Designing a minibinder against a Paenibacillus DUF4871 protein

A lone lysine stands out in this site on a DUF4871 domain-containing protein from Paenibacillus, bringing positive charge to strands that also carry leucine, methionine and histidine. Nearby runs a loop rich in glycine, proline and asparagine. All structures here are predicted, and every judgment of binding is computed from their interfaces rather than measured.

Target sequence: MLNIYRTCLLIAVLFIFSGCTEAANTAVEISPTFTSEGLEMQGIEGKIGILGSEFIAGKPNKHMWHFWGTKEELSANFRVEAVNTNTGEKINPFTLDNPTPIGGPNNGADGHVPSSMELPEPGVWQLDAYLDANLFGSITVEVK

Starting binder: MSLEERIRELRERLEELLERFEEEKDEEAFDEAWDIFEQMDGEEWEALRDLEKRFDKAFIEFFV

Predicted complex (target, then binder):
């Protein structure tokens, strides 16, 4: 008899948790850094990373994009959409036309692409990386 | 122009640009090479990997 009450209580607790929805927390955080072959990159370890110097508003800057994925995933055309997280403004940050194919393995990644990027305003920007129609990953950066 | 001719012309130009940067630190030459690599397709990347590795080494050493 005592074990039956314990079991029913546990089931009821699970149903209560299943019925609850958490309020969405949309706090935007700067993407962490990680190391690949001794190089410090910003992004998502084992998925996507950029190598380069800090972003300065209104100034073009060089970054190397790095991708970890299968050959099939990386046989795609790469483009980026930059989103100002404060205003919702969306731009193409590349100074040259996109999309581009992805280069071969480099720096510990399965694929790479050099880029020249310019972001027009200071603040926190989300860089959404698309491989063809699919969002592959996002990197959130600070622009000064 | 055939793919083979295009790769030969790209190789010639990239070797000149990388040498100007490596020997003279000509940053305009590096910027031109960077733009060329940014616009390469997959077949060009594969054929020019040796130059791509020199370019990446220079980027890491001098710009990162």
């Amino acid at each position: 008899m005592l074990n039956i009450y314990r079991t029913c209580l546990l089931i009821a607790v699970l149903f209560i948790f299943s019925g609850c929805t958490e309020a969405a927390n949309t706090a935007v955080e700067i993407s962490p850094t990680f190391t690949s072959e001794g190089l410090e990159m910003q992004g998502i370890e084992g998925k996507i990373g950029i190598l380069g110097s800090e972003f300065i508003a209104g100034k073009p800057n060089k970054h190397m994009w790095h991708f970890w994925g299968t050959k099939e995933e990386l046989s795609a055309n790469f483009r980026v959409e930059a989103v100002n997280t404060n205003t919702g403004e969306k731009i193409n940050p590349f100074t040259l036309d996109n999309p581009t194919p992805i280069g071969g393995p480099n720096n510990g990644a399965d694929g790479h692409v050099p880029s020249s990027m310019e972001l027009p305003e200071p603040g926190v920007w989300q860089l959404d990386a698309y491989l063809d129609a699919n969002l592959f990953g996002s990197i959130t950066v600070e622009v000064k | 122009m055939s793919l083979e001719e295009r790769i030969r012309e790209l190789r010639e130009r990239l070797e000149e640009l990388l040498e100007r940067f490596e020997e003279e630190k000509d940053e305009e030459a590096f910027d031109e090479a960077w733009d060329i690599f940014e616009q390469m397709d997959g077949e060009e990347w594969e054929a020019l990997r040796d130059l791509e590795k020199r370019f990446d080494k220079a980027f890491i050493e001098f710009f990162v």

The binder meets the site with its second and third helices. Each trial alters the running best, initially this starting design.

Trial 1. F30L/R49E replaces Phe30, which rests against target Lys62, and Arg49, which hydrogen-bonds to the backbone of target Pro105. The variant is predicted to bind far more weakly. Neither new residue keeps a steady contact. Leucine may lack the reach, and glutamate cannot donate a hydrogen bond to a backbone carbonyl.

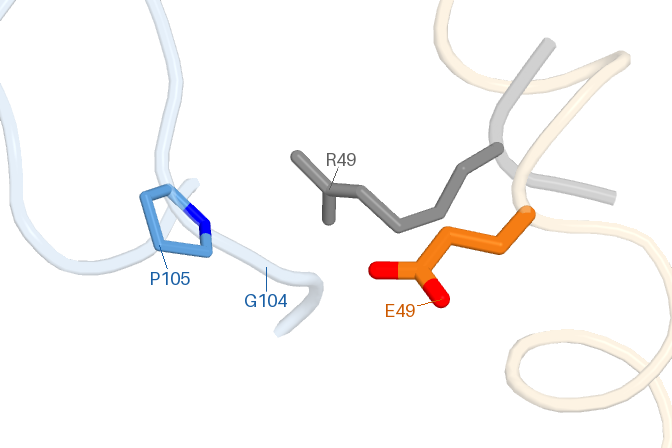
R49E beside target Gly104 and Pro105, with the old side chain gray, the new one orange and target residues blue. Throughout, dashed lines are the polar contacts of just the one model drawn; a bond that most other predictions lack is treated as absent in the text.

Trial 2. E52K/I60G alters Glu52, hydrogen-bonded to target Asn106 and His112, and Ile60, which touches target Leu39. Predicted binding is much weaker, and the binder finds no reliable placement. Either the charge reversal or the loss of a hydrophobic side chain could be responsible.

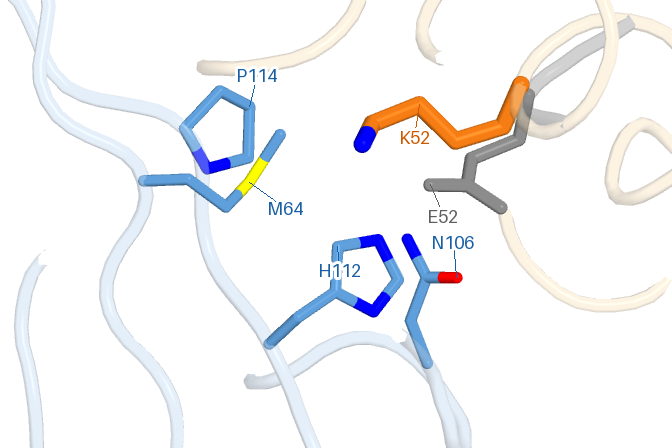
E52K laid onto the earlier pose, near target Met64, Asn106, His112 and Pro114.

Trial 3. E38D/F59Y shortens Glu38, which lies against target Leu96, Pro114 and Ser115 and bonds to the Ser116 backbone, and adds a hydroxyl to Phe59, a neighbor of target Leu51 and Lys62. This pair is predicted to bind far more weakly. The binder docks differently, with Asp38 at target Ser53 and Lys62, and Tyr59 among Met64, Asn106, His112 and Pro114. The new contacts apparently cannot replace the original fit.

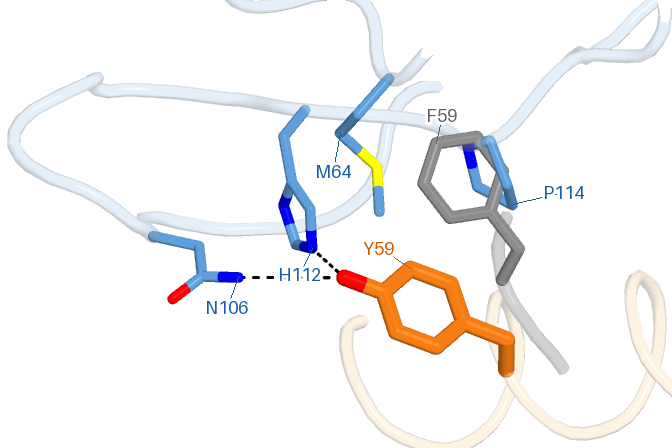
F59Y near target Met64, Asn106, His112 and Pro114, with the old binder laid onto the new pose.

Trial 4. D31N neutralizes Asp31, the salt-bridge partner of target Lys62. The model has it binding more weakly. Asn31 still hydrogen-bonds to the lysine and is similar in size, so the lost charge is the likely cost.

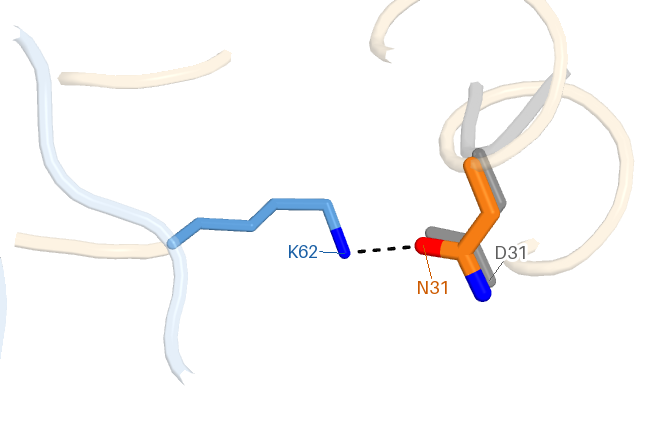
D31N beside target Lys62.

Trial 5. R49Y/F55K exchanges Arg49, bonded to the target's Pro105 backbone, and Phe55, which has no lasting target contact. Much weaker binding is predicted, with no dependable pose. Phe55 may support the binder's own fold, though its effect cannot be separated from losing the arginine.

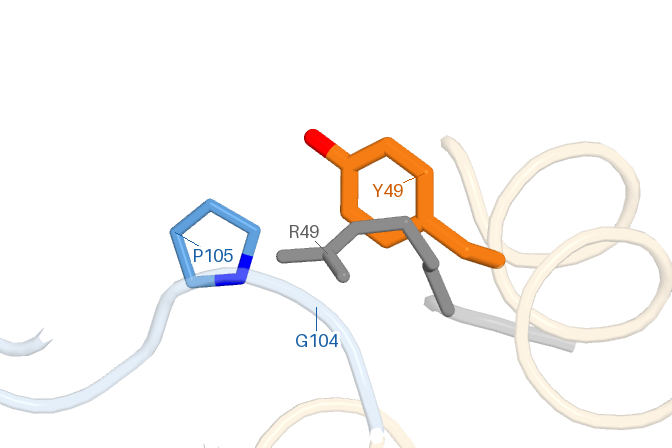
R49Y laid onto the earlier pose, near target Gly104 and Pro105.

Trial 6. F37M replaces Phe37, in the second helix, which only grazes target Pro114. The variant is predicted to bind more tightly and becomes the running best. Met37 also just grazes the proline, but binder Trp45 leaves Pro114, settles against target Gly104 and Pro105, and hydrogen-bonds to His112. The flexible methionine may help indirectly by letting its neighbors repack.

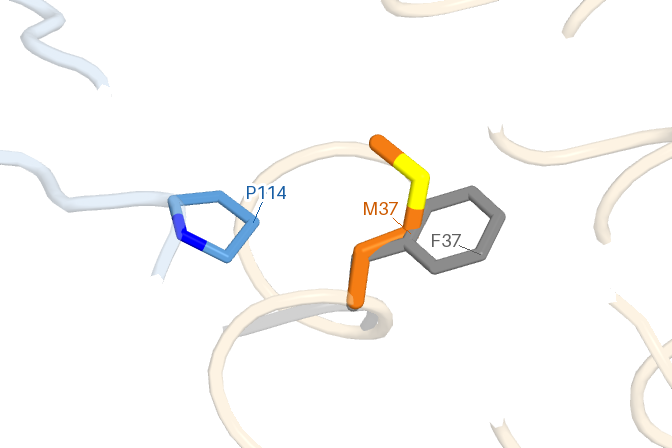
F37M beside target Pro114.

Trial 7. Q39G/D56Y changes Gln39, bonded to the backbone of target Asp97, and Asp56, bonded to target Asn106 and Asn107. Computed binding weakens sharply. Gly39 loses contact, while Tyr56 presses against target Met64, Asn106 and His112, and binder Glu52 stops packing against that histidine. The ring may crowd this spot, and glycine may destabilize the helix.

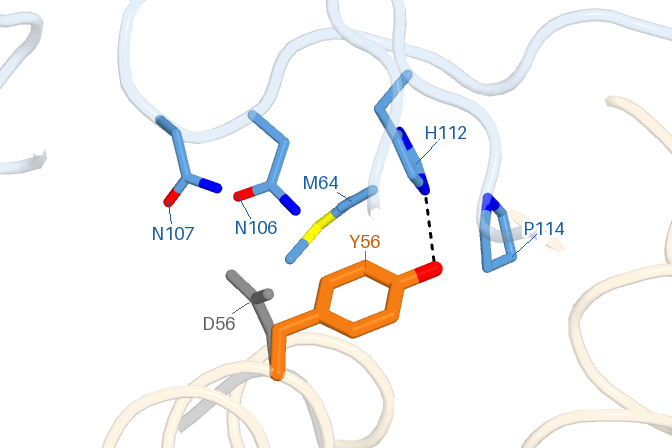
D56Y among target Met64, Asn106, Asn107, His112 and Pro114.

Trial 8. W45K/K53L replaces Trp45, which contacts target Gly104, Pro105 and His112, and Lys53, which has no steady partner. Tighter binding is predicted, and both changes carry forward. Lys45 lies along target Pro101 and Leu53 against Asn106. Binder Arg49 engages Pro105 and Glu38 bonds to the Ser116 backbone, although Glu52 lets go of His112. Together the changes may seat the third helix better along the target loop.

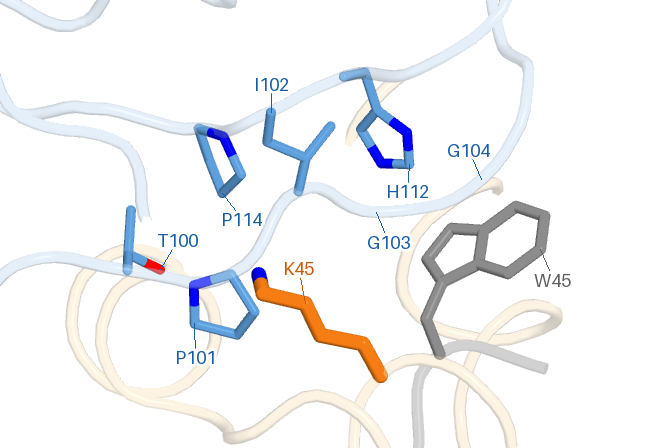
W45K near target Thr100 through Gly104, His112 and Pro114.

Trial 9. D35E/D56S lengthens Asp35, which touches target Leu96, and trims Asp56, now against target Met64 and bonded to Asn106. The pair is predicted to bind more tightly, giving a new running best. Glu35 stays on Leu96, Ser56 keeps the Asn106 bond, and binder Glu38 gains a hydrogen bond to Ser116. A small, neutral polar group seems sufficient at 56, but neither change alone can take the credit.

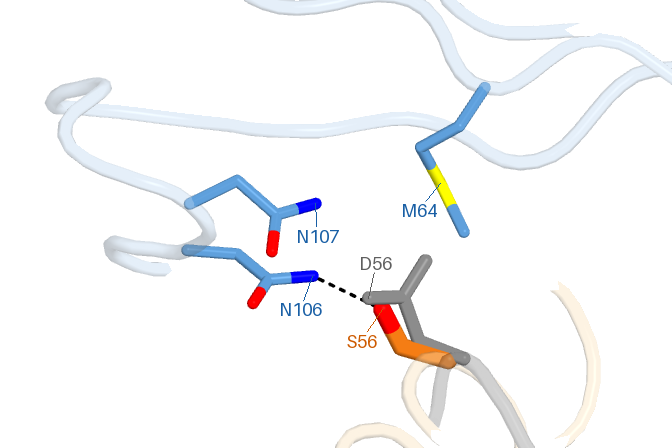
D56S near target Met64, Asn106 and Asn107.

Trial 10. E38M/M40E swaps out Glu38, which packs beside and bonds to target Ser116, and Met40, a loop residue brushing target Pro101. The variant is expected to bind more weakly. The pose shifts: Met38 moves to target Pro101 and Gly103, Glu40 has no steady contact, and binder Phe30 and Trp34 leave Lys62. Methionine's inability to reproduce glutamate's hydrogen bonds is a plausible cause.

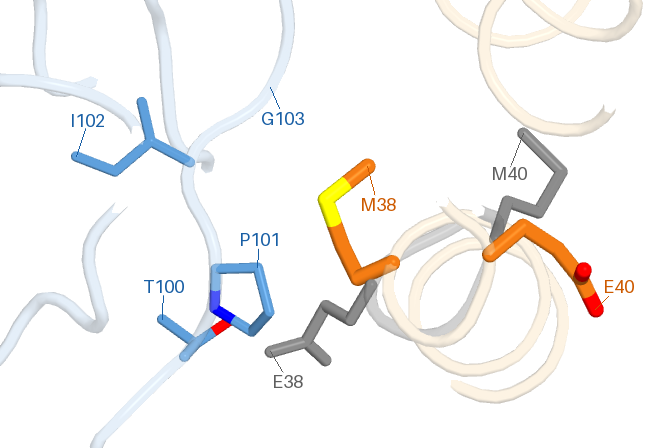
E38M/M40E near target Thr100 through Gly103, with the old binder laid onto the new pose.

Trial 11. E38N/M40V alters the same residues, Glu38 at target Ser116 and Met40 near target Pro101. Predicted binding falls steeply. Asn38 only skims target Asp97, and Val40 skims Pro101. The salt bridge to Lys62 disappears, as does binder Trp34's bond to the Ser115 backbone. Polarity alone may not suffice at 38 without glutamate's length and charge.

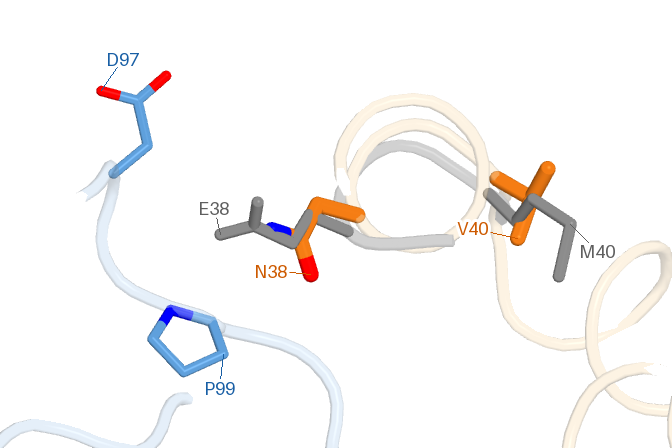
E38N/M40V near target Asp97 and Pro99, with the old binder laid onto the new pose.

Trial 12. F30Y/E38K adds a hydroxyl to Phe30, on target Lys62, and reverses the charge of Glu38, at target Ser116. The design is predicted to bind much more weakly. In a shifted pose, Tyr30 meets target Pro114, while Lys38 forms a salt bridge with Asp97 and contacts Thr100 and Pro101. Binder Trp34 loses Lys62, Met64 and its Ser115 bond, so the new salt bridge probably comes at the expense of the central fit.

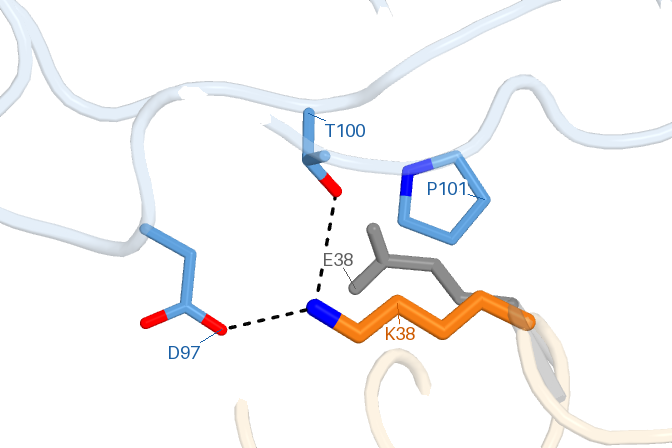
E38K near target Asp97, Thr100 and Pro101, with the old binder laid onto the new pose.

Trial 13. R49H/L53M replaces Arg49, on target Pro105, and Leu53, on target Asn106. Predicted binding is about the same, so the running best stays. His49 preserves the Pro105 backbone bond and packs along Gly104 and Pro105, while Met53 makes only light contact. Histidine seems able to stand in as the hydrogen-bond donor.

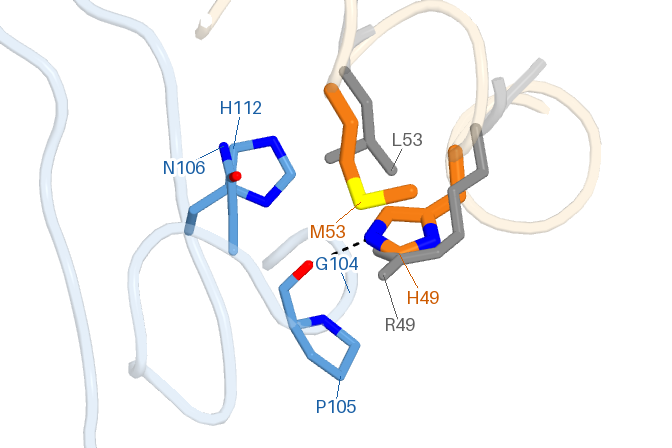
R49H/L53M near target Gly104, Pro105, Asn106 and His112.

Trial 14. D41W enlarges Asp41, a loop residue that scarcely reaches target Pro101. Far weaker binding is predicted. Trp41 packs against the proline and no contact is lost, so the contacts do not explain the result. So large a ring might strain the binder's loop.

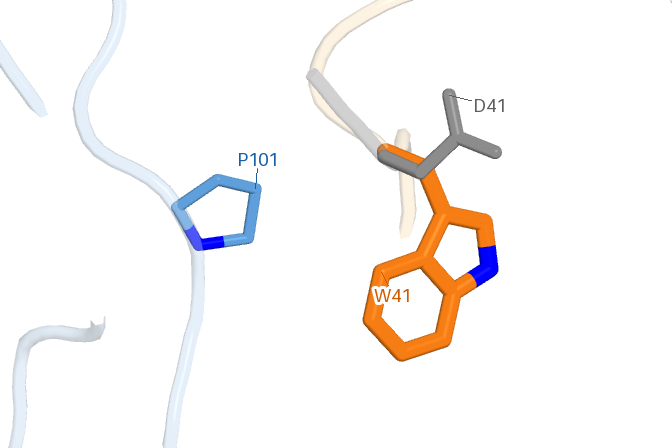
D41W beside target Pro101.

Trial 15. E35V replaces Glu35, which leans on target Leu96. The variant is predicted to bind about as tightly and is not carried forward. Val35 hardly reaches the leucine, suggesting that neither this contact nor the charge contributes much.

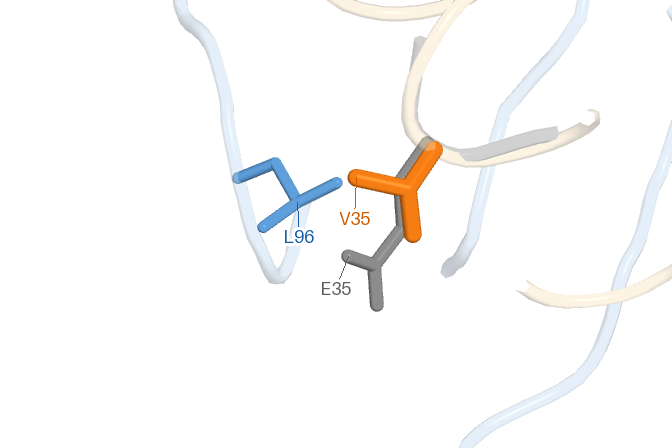
E35V beside target Leu96.

Trial 16. E35F/D41I puts hydrophobic residues in place of Glu35, on target Leu96, and Asp41, near target Pro101. Predicted binding is essentially unchanged, and the running best stands. Phe35 covers Leu96 and Ile41 just brushes Pro101. Binder Ser56 and Phe59 gain contact with Met64, while Glu38 loses Leu96 and Val64 loses Leu51, so gains and losses may cancel.

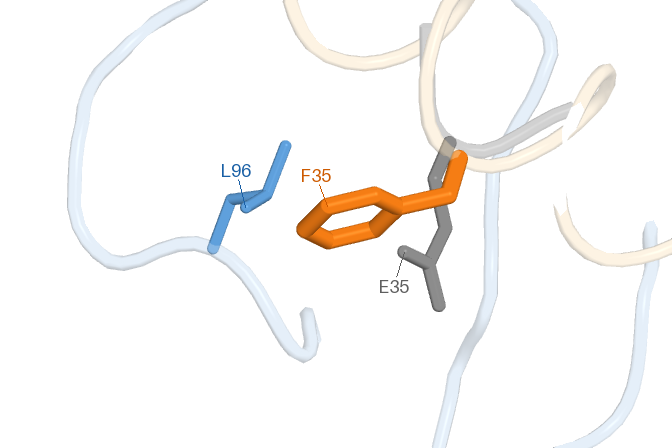
E35F beside target Leu96.

The best design overall comes from trial 9 and carries D35E/F37M/W45K/K53L/D56S. It is predicted to bind far more tightly than the start, with a confidently modelled interface.

Final binder: MSLEERIRELRERLEELLERFEEEKDEEAFDEAWEIMEQMDGEEKEALRDLELRFSKAFIEFFV

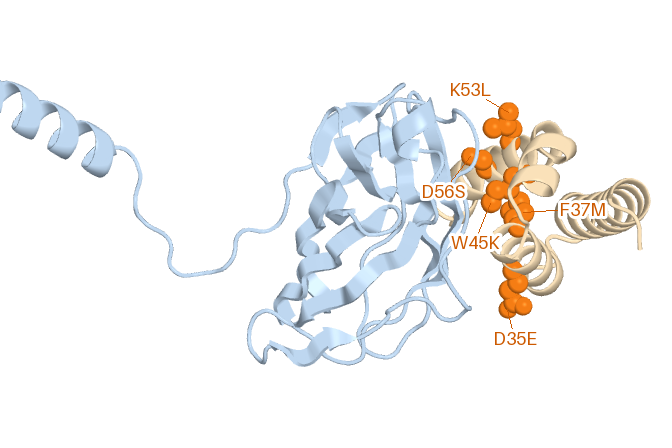
The final complex, with the target pale blue, the binder pale orange and changed side chains as orange spheres.

For this target, the predictions favor a negative charge at binder position 31, facing target Lys62, and glutamate at 38, reaching Ser116. Every replacement of Glu38 fares worse, although each comes with a second change. Binder Phe30 and Trp34 pack around the lysine, and Trp34, never itself varied, also spans target Met64, Pro114 and Ser115. Hydrophobic Phe59, Ile60 and Val64 cover target Leu51, with Ile60 also reaching Leu39.

Along the target loop, the predictions favor a hydrogen-bond donor such as arginine or histidine at binder position 49, lysine at 45 paired with leucine at 53, and a small polar residue at 56. Methionine is preferred to phenylalanine at 37, while 35 accepts varied side chains. They argue against tryptophan at 41 and, less certainly, against tyrosine at 56, glycine in the contact helices, and new contacts that pull Trp34 away from its place.